Side-chain swaps in a nanobody directed at a phage head-tail connector protein

The target, a phage head-tail connector protein from Eubacteriales: MDNLERLKLRTNEPDEAILEDCLESAKAAIMARRYPFQEWPEELESRYLDLQFRVALAIYNKQGGEFETAHTENGVSRSYGSEGIPQELLLEITPMGKVTN

The starting binder, a nanobody of 118 residues: QVQLQESGGGLVQAGGSLRLSCAASGTSIRDSTGGWYRQAPGKEREFVATIYPGGLTDYADSVKGRFTISRDNAKNTVYLQMNSLKPEDTAVYYCAVADVPRGGKAYWGQGTQVTVSS

Structure prediction before any mutation:
Amino acid sequence: MDNLERLKLRTNEPDEAILEDCLESAKAAIMARRYPFQEWPEELESRYLDLQFRVALAIYNKQGGEFETAHTENGVSRSYGSEGIPQELLLEITPMGKVTN
Amino acid sequence: QVQLQESGGGLVQAGGSLRLSCAASGTSIRDSTGGWYRQAPGKEREFVATIYPGGLTDYADSVKGRFTISRDNAKNTVYLQMNSLKPEDTAVYYCAVADVPRGGKAYWGQGTQVTVSS
Repeated sequence: MDNLERLKLRTNEPDEAILEDCLESAKAAIMARRYPFQEWPEELESRYLDLQFRVALAIYNKQGGEFETAHTENGVSRSYGSEGIPQELLLEITPMGKVTN
Repeated sequence: QVQLQESGGGLVQAGGSLRLSCAASGTSIRDSTGGWYRQAPGKEREFVATIYPGGLTDYADSVKGRFTISRDNAKNTVYLQMNSLKPEDTAVYYCAVADVPRGGKAYWGQGTQVTVSS
């Protein structure tokens, strides 16, 4: 199952373009830590595809703050970290040591 | 136009300390990855330290515990505090900034010389 289908199942979001944008944002966040100050490859490494889904879901849930409060929240606003992605997800990324030059 | 200006280099005795500064203009370091690289004569440019948006940091093994990268968003400046300097730390140090929202486009400074005498 690809990551777009996984997001469709988890979010009930009818607009695929919103989900695709979350996936691209997740890819950029992973690439930035994986390849600091380097040209990014066109494709994300397969070992980070599941992480991409989890980061994209986190991004979607932050963007849908009004969605969460409008549908399911009992008046309690959820707060994500100031950077929007939980740090534990970013810590799963091993920066390329030799290619960081 | 993005510009990075390094400062704080110089000559120092082994065991000494220096603080390098990298003042950025034309971009905000808050949403950028900041970093320091160095190049000794006849060698390839090598990684020293990175600070990511949100404050996570990484260091080369050779400098871990001696160098600290930091930033001041209000001054739009990235710092490298260099302690317990060794002659092998002698190099030109380059600041780098990568604009993560714009696909990680990287900008580089002109470099500042650090010379550690024994």

The starting site on the target comprises Phe37 in a loop, the helical residues Ala32, Arg33, Gln87 and Leu91, and the C-terminal Thr100 and Asn101. Binder Thr33, Tyr37, Thr50, Ala96, Ala98, Ala106 and Trp108 form a pocket around target Phe37. CDR2 lies against target Arg33, Gln87 and Leu91, and Val100 of CDR3 meets target Ala32. Each chain is numbered sequentially, without an antibody numbering scheme. All structures and outcomes here are computed, not measured. Each round is compared with the baseline, the best design up to that point.

Round 1. Swapping in Tyr52→His is predicted to weaken binding. Binder Tyr52, in CDR2, rests against target Arg33, whereas the histidine variant has no reliable pose. A broad aromatic ring is a good partner for arginine, and the smaller, more polar imidazole may cover it less well. The starting design remains the baseline.

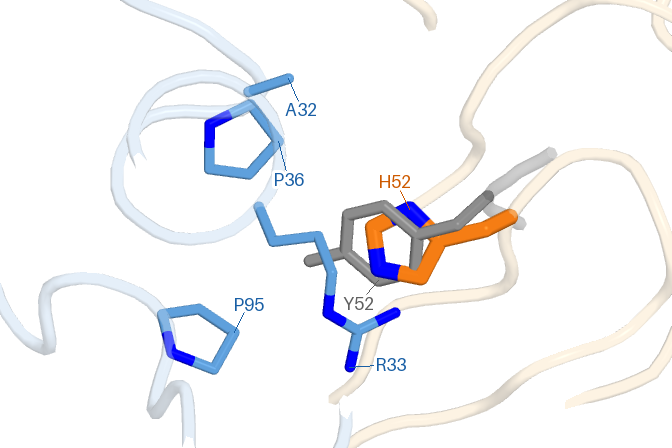
Tyr52→His with target Ala32, Arg33, Pro36 and Pro95, the old side chain in gray, the new in orange and target residues in blue. The close-ups each come from a single predicted structure, whose polar contacts are dashed; only those that persist from model to model count as bonds in the text.

Round 2. For Pro53→Ala, the computed result is weaker binding. This CDR2 proline has no steady contact with the target, yet the variant cannot be placed with confidence. Contacts do not explain the loss, although the rigid proline ring may help shape the loop. Proline stays.

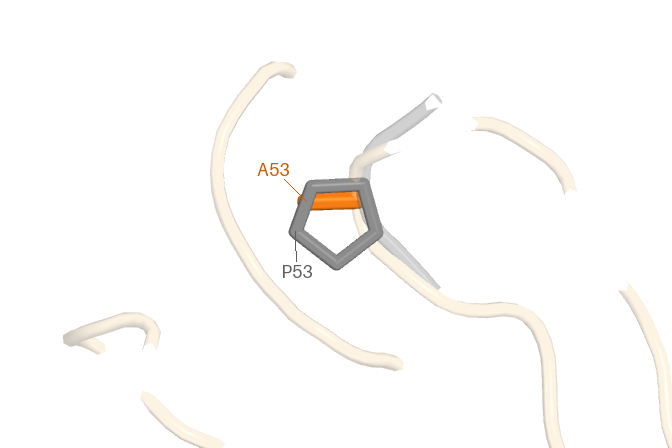
Pro53→Ala laid onto the baseline pose, with no target residue near enough to draw.

Round 3. The binder bearing Gly34→Glu/Leu56→Gly is predicted to underperform the baseline. Gly34 in CDR1 grazes target Phe37, and Leu56 in CDR2 lies against target Gln87 and Leu91. The variant's pose is uncertain. Either a charge beside the phenyl ring or the loss of leucine's nonpolar surface could be responsible, and both swaps are dropped.

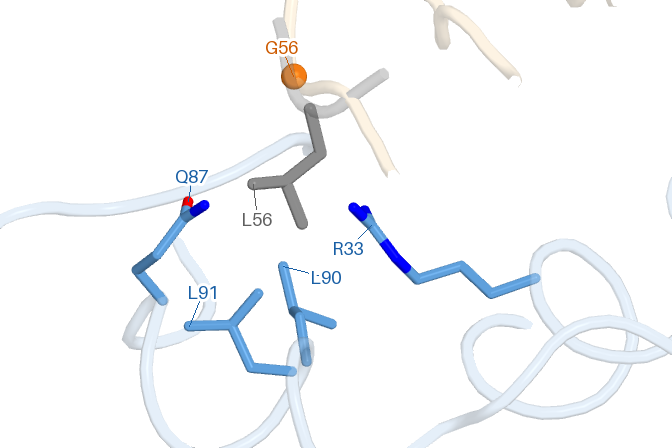
Leu56→Gly with target Arg33, Gln87, Leu90 and Leu91.

Round 4. With Gly54→Ile/Val97→Asn, the modelled binder falls short of the baseline. Gly54 in CDR2 only brushes target Glu83, as Val97 in CDR3 does target Phe37, and no dependable pose emerges after the swaps. Isoleucine may crowd the loop, or asparagine may unsettle the base of CDR3. Neither is kept.

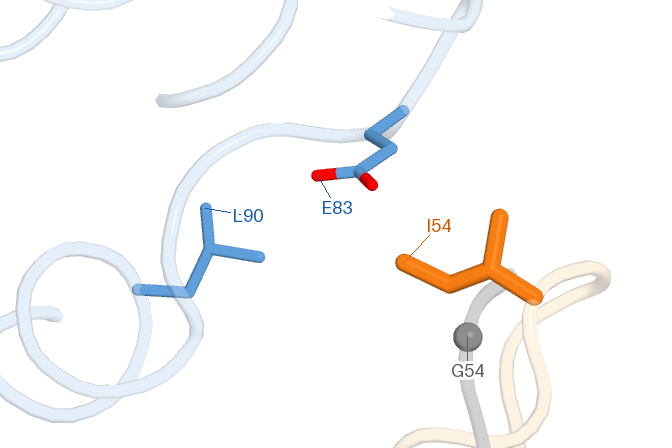
Gly54→Ile with target Glu83 and Leu90.

Round 5. In the Asp58→Pro variant, predicted binding is about as strong as in the baseline. This CDR2 position trades a salt bridge with target Arg33 for contact with target Pro95, and the pose shifts. Binder Glu44 reaches target Lys98, while binder Phe47 meets target Pro95 and forms a backbone hydrogen bond with target Gly97. Binder Val100 leaves target Ala32. Gains and losses appear to cancel, and aspartate is retained.

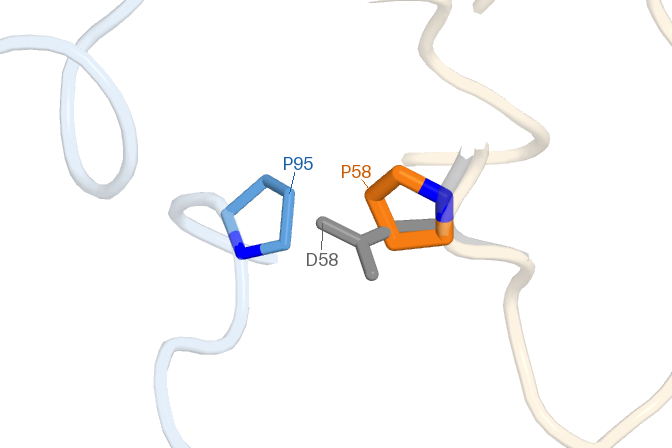
Asp58→Pro with target Pro95, the old binder laid onto the new pose.

Round 6. Ala96→Leu lowers predicted affinity relative to the baseline. Binder Ala96, at the start of CDR3, lines the pocket for target Phe37, and the leucine variant has no well-defined pose. The longer side chain probably takes space that the ring needs, and it is not adopted.

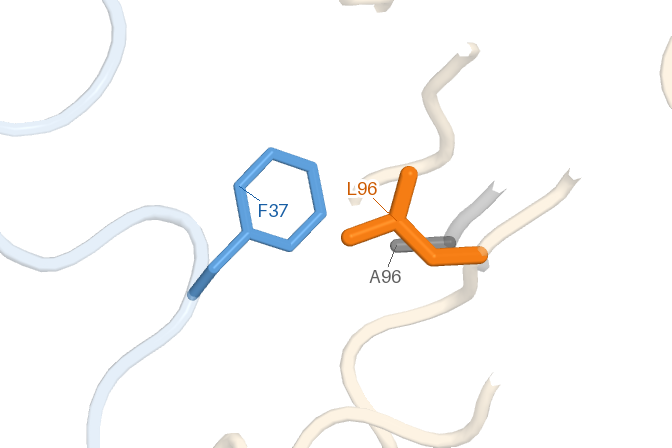
Ala96→Leu with target Phe37.

Round 7. Swapping in Asp31→Leu/Ala96→Val is expected to make a stronger binder. Position 31 in CDR1 has no steady target contact before or after, and binder Val96 touches target Phe37 as alanine did. Valine may fill the pocket more snugly without the reach of leucine, but its effect cannot be separated from that of the CDR1 swap. Both enter the baseline.

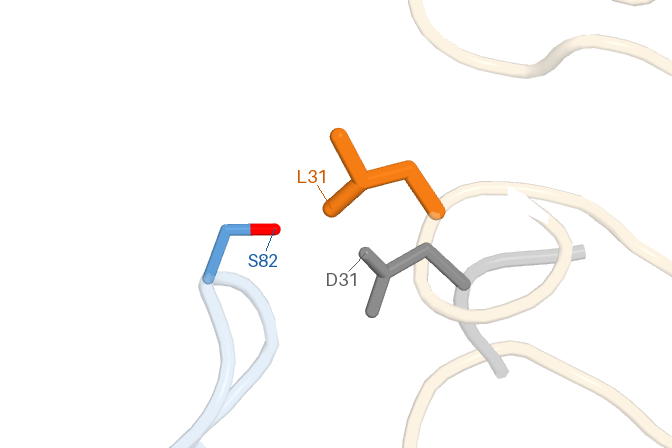
Asp31→Leu with target Ser82.

Round 8. For Thr33→Phe/Asp58→Asn, computed binding is far weaker. In the baseline, Thr33 of CDR1 contacts target Phe37 and binder Asp58 pairs with target Arg33. The variant cannot be positioned reliably. A phenyl ring may overfill the pocket, and asparagine lacks the charge for a salt bridge, so either could contribute. Both are discarded.

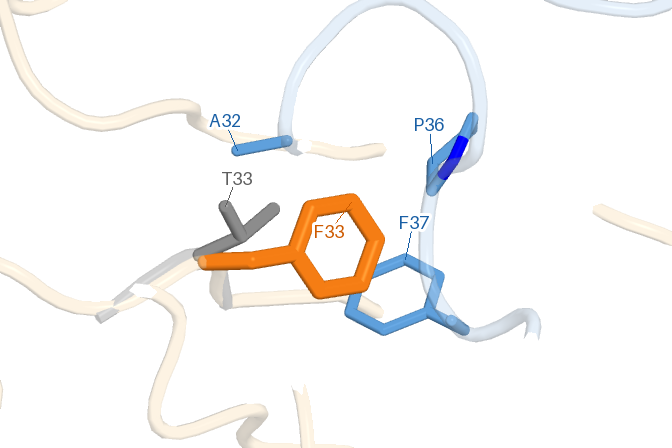
Thr33→Phe laid onto the baseline pose, with target Ala32, Pro36 and Phe37.

Round 9. The binder bearing Thr33→Val is predicted to outperform the baseline. Valine keeps the contact with target Phe37 and adds target Ala32, while binder Arg30 gains a salt bridge with target Glu83. Replacing a hydroxyl with a methyl preserves the side chain's shape and probably suits these nonpolar neighbours better. Val33 is carried forward.

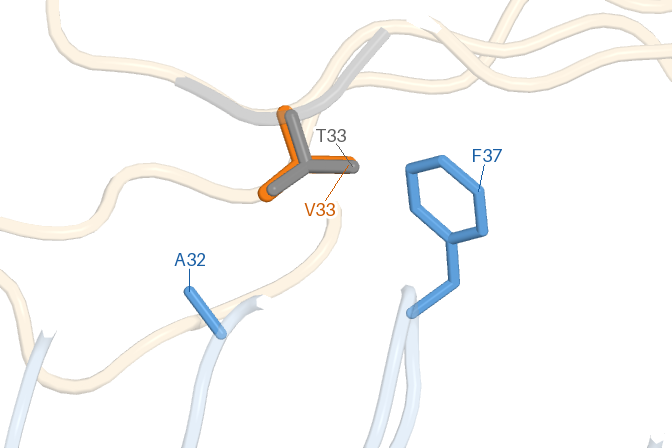
Thr33→Val with target Ala32 and Phe37.

Round 10. With Val33→Leu, the modelled binder underperforms the baseline. Leucine still touches target Ala32 and Phe37 and also reaches target Pro36, and binder Val100 picks up target Ala28. These added contacts do not account for the decline, which may reflect strain from fitting a larger residue. Valine stays.

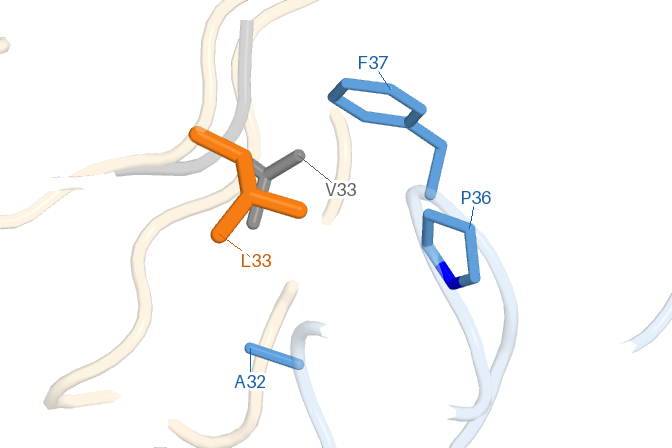
Val33→Leu with target Ala32, Pro36 and Phe37.

Round 11. In the Leu56→Gln variant, predicted binding is weaker than in the baseline. Binder Leu56 by now lies against target Arg33, Gln87, Leu90 and Leu91, and glutamine exchanges this packing for a hydrogen bond to Arg33. That arginine also bonds to the backbone of binder Pro53 but loses its salt bridge with binder Asp58, while binder Val100 gains target Ala28. The new bonds seem not to repay what is lost, and leucine remains.

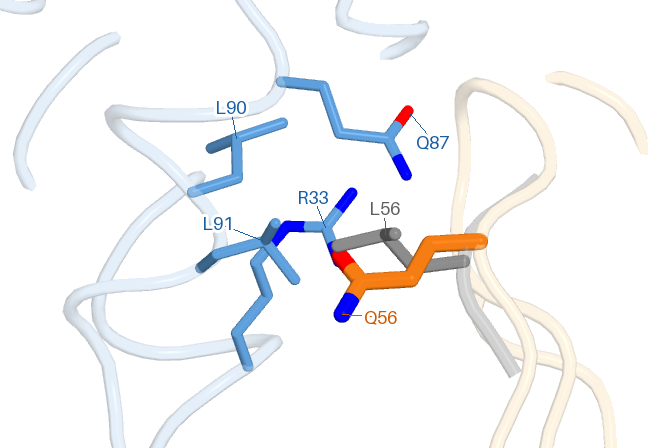
Leu56→Gln with target Arg33, Gln87, Leu90 and Leu91.

Round 12. Val100→Tyr sharply diminishes predicted affinity. Val100 of CDR3 sits against target Trp40 in the baseline, and the tyrosine variant yields no trustworthy pose. Aromatic rings can pair well with tryptophan, but there may be room here only for a compact side chain. The swap is dropped.

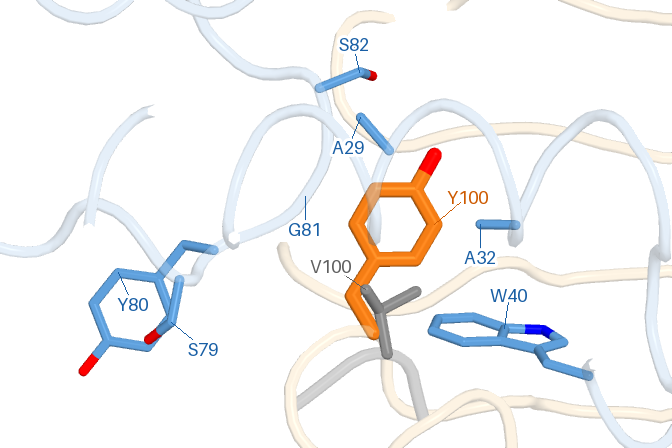
Val100→Tyr with target Ala29, Ala32, Trp40, Ser79, Tyr80, Gly81 and Ser82.

Round 13. Swapping in Val100→Trp is expected to leave a much weaker binder. Valine's contact with target Trp40 gives way to an uncertain pose. The similar results for tyrosine and tryptophan suggest a size limit at this position, and the baseline is unchanged.

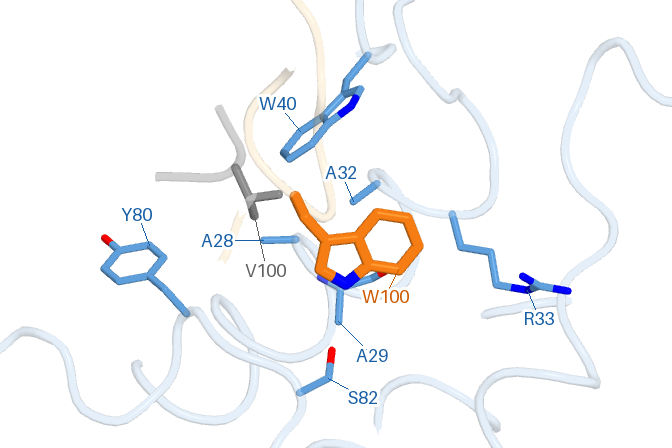
Val100→Trp laid onto the baseline pose, with target Ala28, Ala29, Ala32, Arg33, Trp40, Tyr80 and Ser82.

Round 14. For Leu56→Met, computed binding is weaker. Methionine touches target Arg33, Gln87, Leu90 and Leu91 just as leucine does, but binder Leu31 loses a contact it now has with target Tyr80. Nonpolar character alone seems insufficient, perhaps because flexible methionine costs more to hold in place than branched leucine. Leu56 is kept.

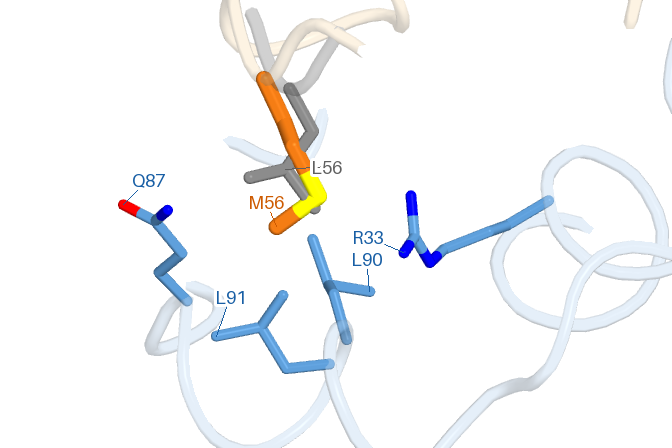
Leu56→Met with target Arg33, Gln87, Leu90 and Leu91.

Round 15. The binder bearing Ala98→Thr/Pro101→Ile is predicted to fall far below the baseline. In CDR3, position 98 exchanges packing against target Phe37 for a hydrogen bond to the backbone of target Pro36, and position 101 loses target Tyr80 without finding another steady partner. Binder Leu31 also leaves Tyr80, while binder Val33 gains target Pro36. Poorer coverage of both aromatic rings is a plausible cause, though the swaps are not tested separately. Neither is retained.

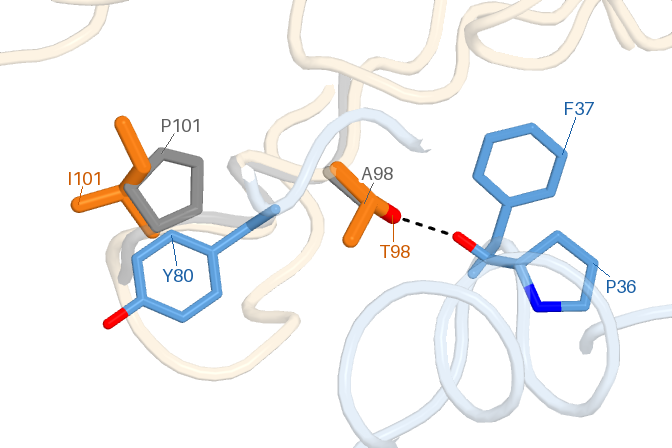
Ala98→Thr/Pro101→Ile with target Pro36, Phe37 and Tyr80.

Round 16. With Gly35→Arg, the modelled binder does far worse than the baseline. Gly35 of CDR1 lies just within reach of target Phe37, and the variant has no convincing pose. A long, charged side chain would probably intrude on the ring's pocket. Glycine stays.

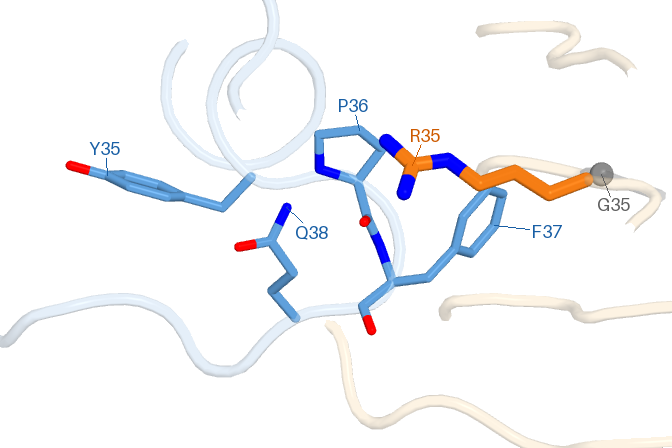
Gly35→Arg laid onto the baseline pose, with target Tyr35, Pro36, Phe37 and Gln38.

Round 17. In the Leu56→Arg variant, predicted binding is much weaker than in the baseline. No reliable pose replaces leucine's fit against target Arg33, Gln87, Leu90 and Leu91. A positive charge is likely to be unwelcome beside both the target's arginine and its leucines, and the swap is set aside.

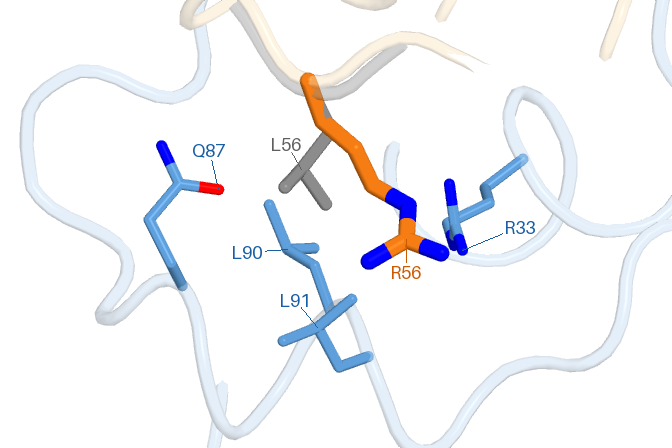
Leu56→Arg laid onto the baseline pose, with target Arg33, Gln87, Leu90 and Leu91.

Round 18. Gly103→Arg improves predicted affinity over the baseline. Gly103 of CDR3 only skims target Trp40, whereas arginine lies against it and donates hydrogen bonds to the backbone of target Trp40 and Pro41. Binder Tyr52 also gains target Ala32. Arginine's length appears to bridge a gap to this target loop, supplying both packing and polar bonds. Arg103 joins the baseline.

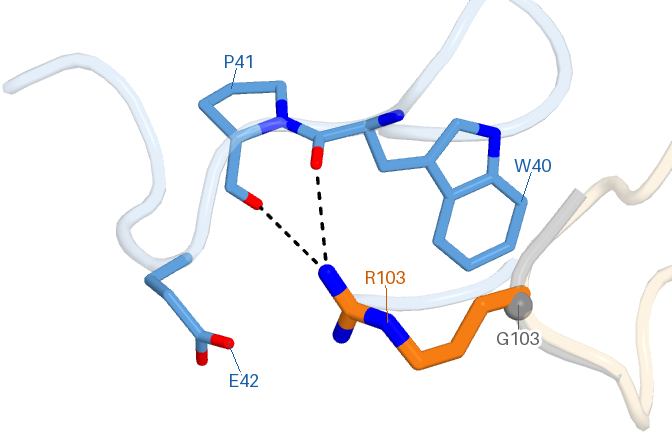
Gly103→Arg with target Trp40, Pro41 and Glu42.

Round 19. Swapping in Val33→Ile is predicted to weaken binding greatly. Isoleucine keeps the contacts with target Ala32 and Phe37, but binder Tyr52 loses target Ala32 and binder Arg103 loses its hydrogen bond to target Trp40. As with leucine, the extra carbon may be more than the space accepts, here disturbing contacts elsewhere. Valine is retained.

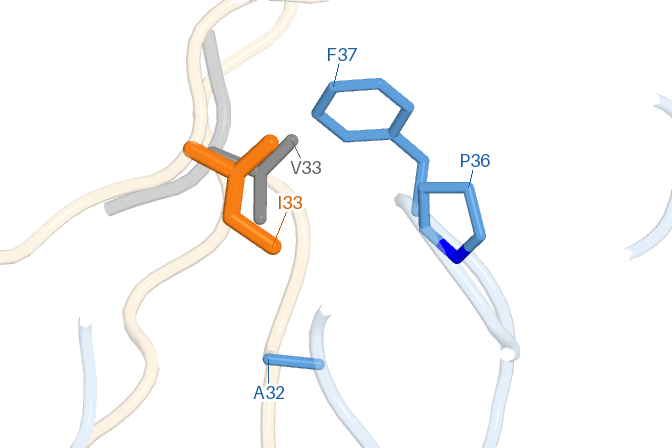
Val33→Ile with target Ala32, Pro36 and Phe37.

The best design overall is that of round 18, carrying Asp31→Leu/Thr33→Val/Ala96→Val/Gly103→Arg. It is predicted to bind far better than the starting nanobody, and its interface is modelled with confidence.

Final sequence: QVQLQESGGGLVQAGGSLRLSCAASGTSIRLSVGGWYRQAPGKEREFVATIYPGGLTDYADSVKGRFTISRDNAKNTVYLQMNSLKPEDTAVYYCVVADVPRRGKAYWGQGTQVTVSS

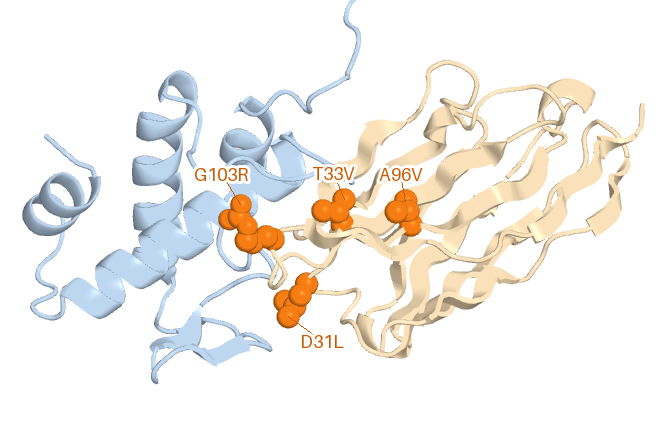
The whole final complex, with the target in pale blue, the binder in pale orange and side chains that differ from the start as orange spheres.

The predictions favor a close-fitting, largely nonpolar pocket for target Phe37, built from binder Val33, Tyr37, Thr50, Val96 and Ala98. At position 33, valine does better than polar threonine and the larger leucine or isoleucine. At position 96, leucine is disfavored, and valine is supported only in combination with Leu31. Against target Arg33, Gln87, Leu90 and Leu91, they favor binder Leu56 over glutamine, methionine or arginine, with Tyr52 preferred to histidine alongside it. Salt bridges join binder Asp58 to target Arg33 and Lys98, and binder Arg30 to target Glu83, although proline at 58 does about as well in the starting design by way of a shifted pose.

In CDR3, the models favor compact Val100 among target Ala32, Trp40 and Tyr80, and the long Arg103 reaching the backbone of target Trp40 and Pro41. Binder Pro101 and Leu31 also cover target Tyr80. The predictions argue against large aromatic residues at binder position 100, bulk or charge in the Phe37 pocket, and alanine in place of binder Pro53. They also disfavor the variants that give up nonpolar packing for a hydrogen bond, while favoring one that adds hydrogen bonds and keeps that packing intact.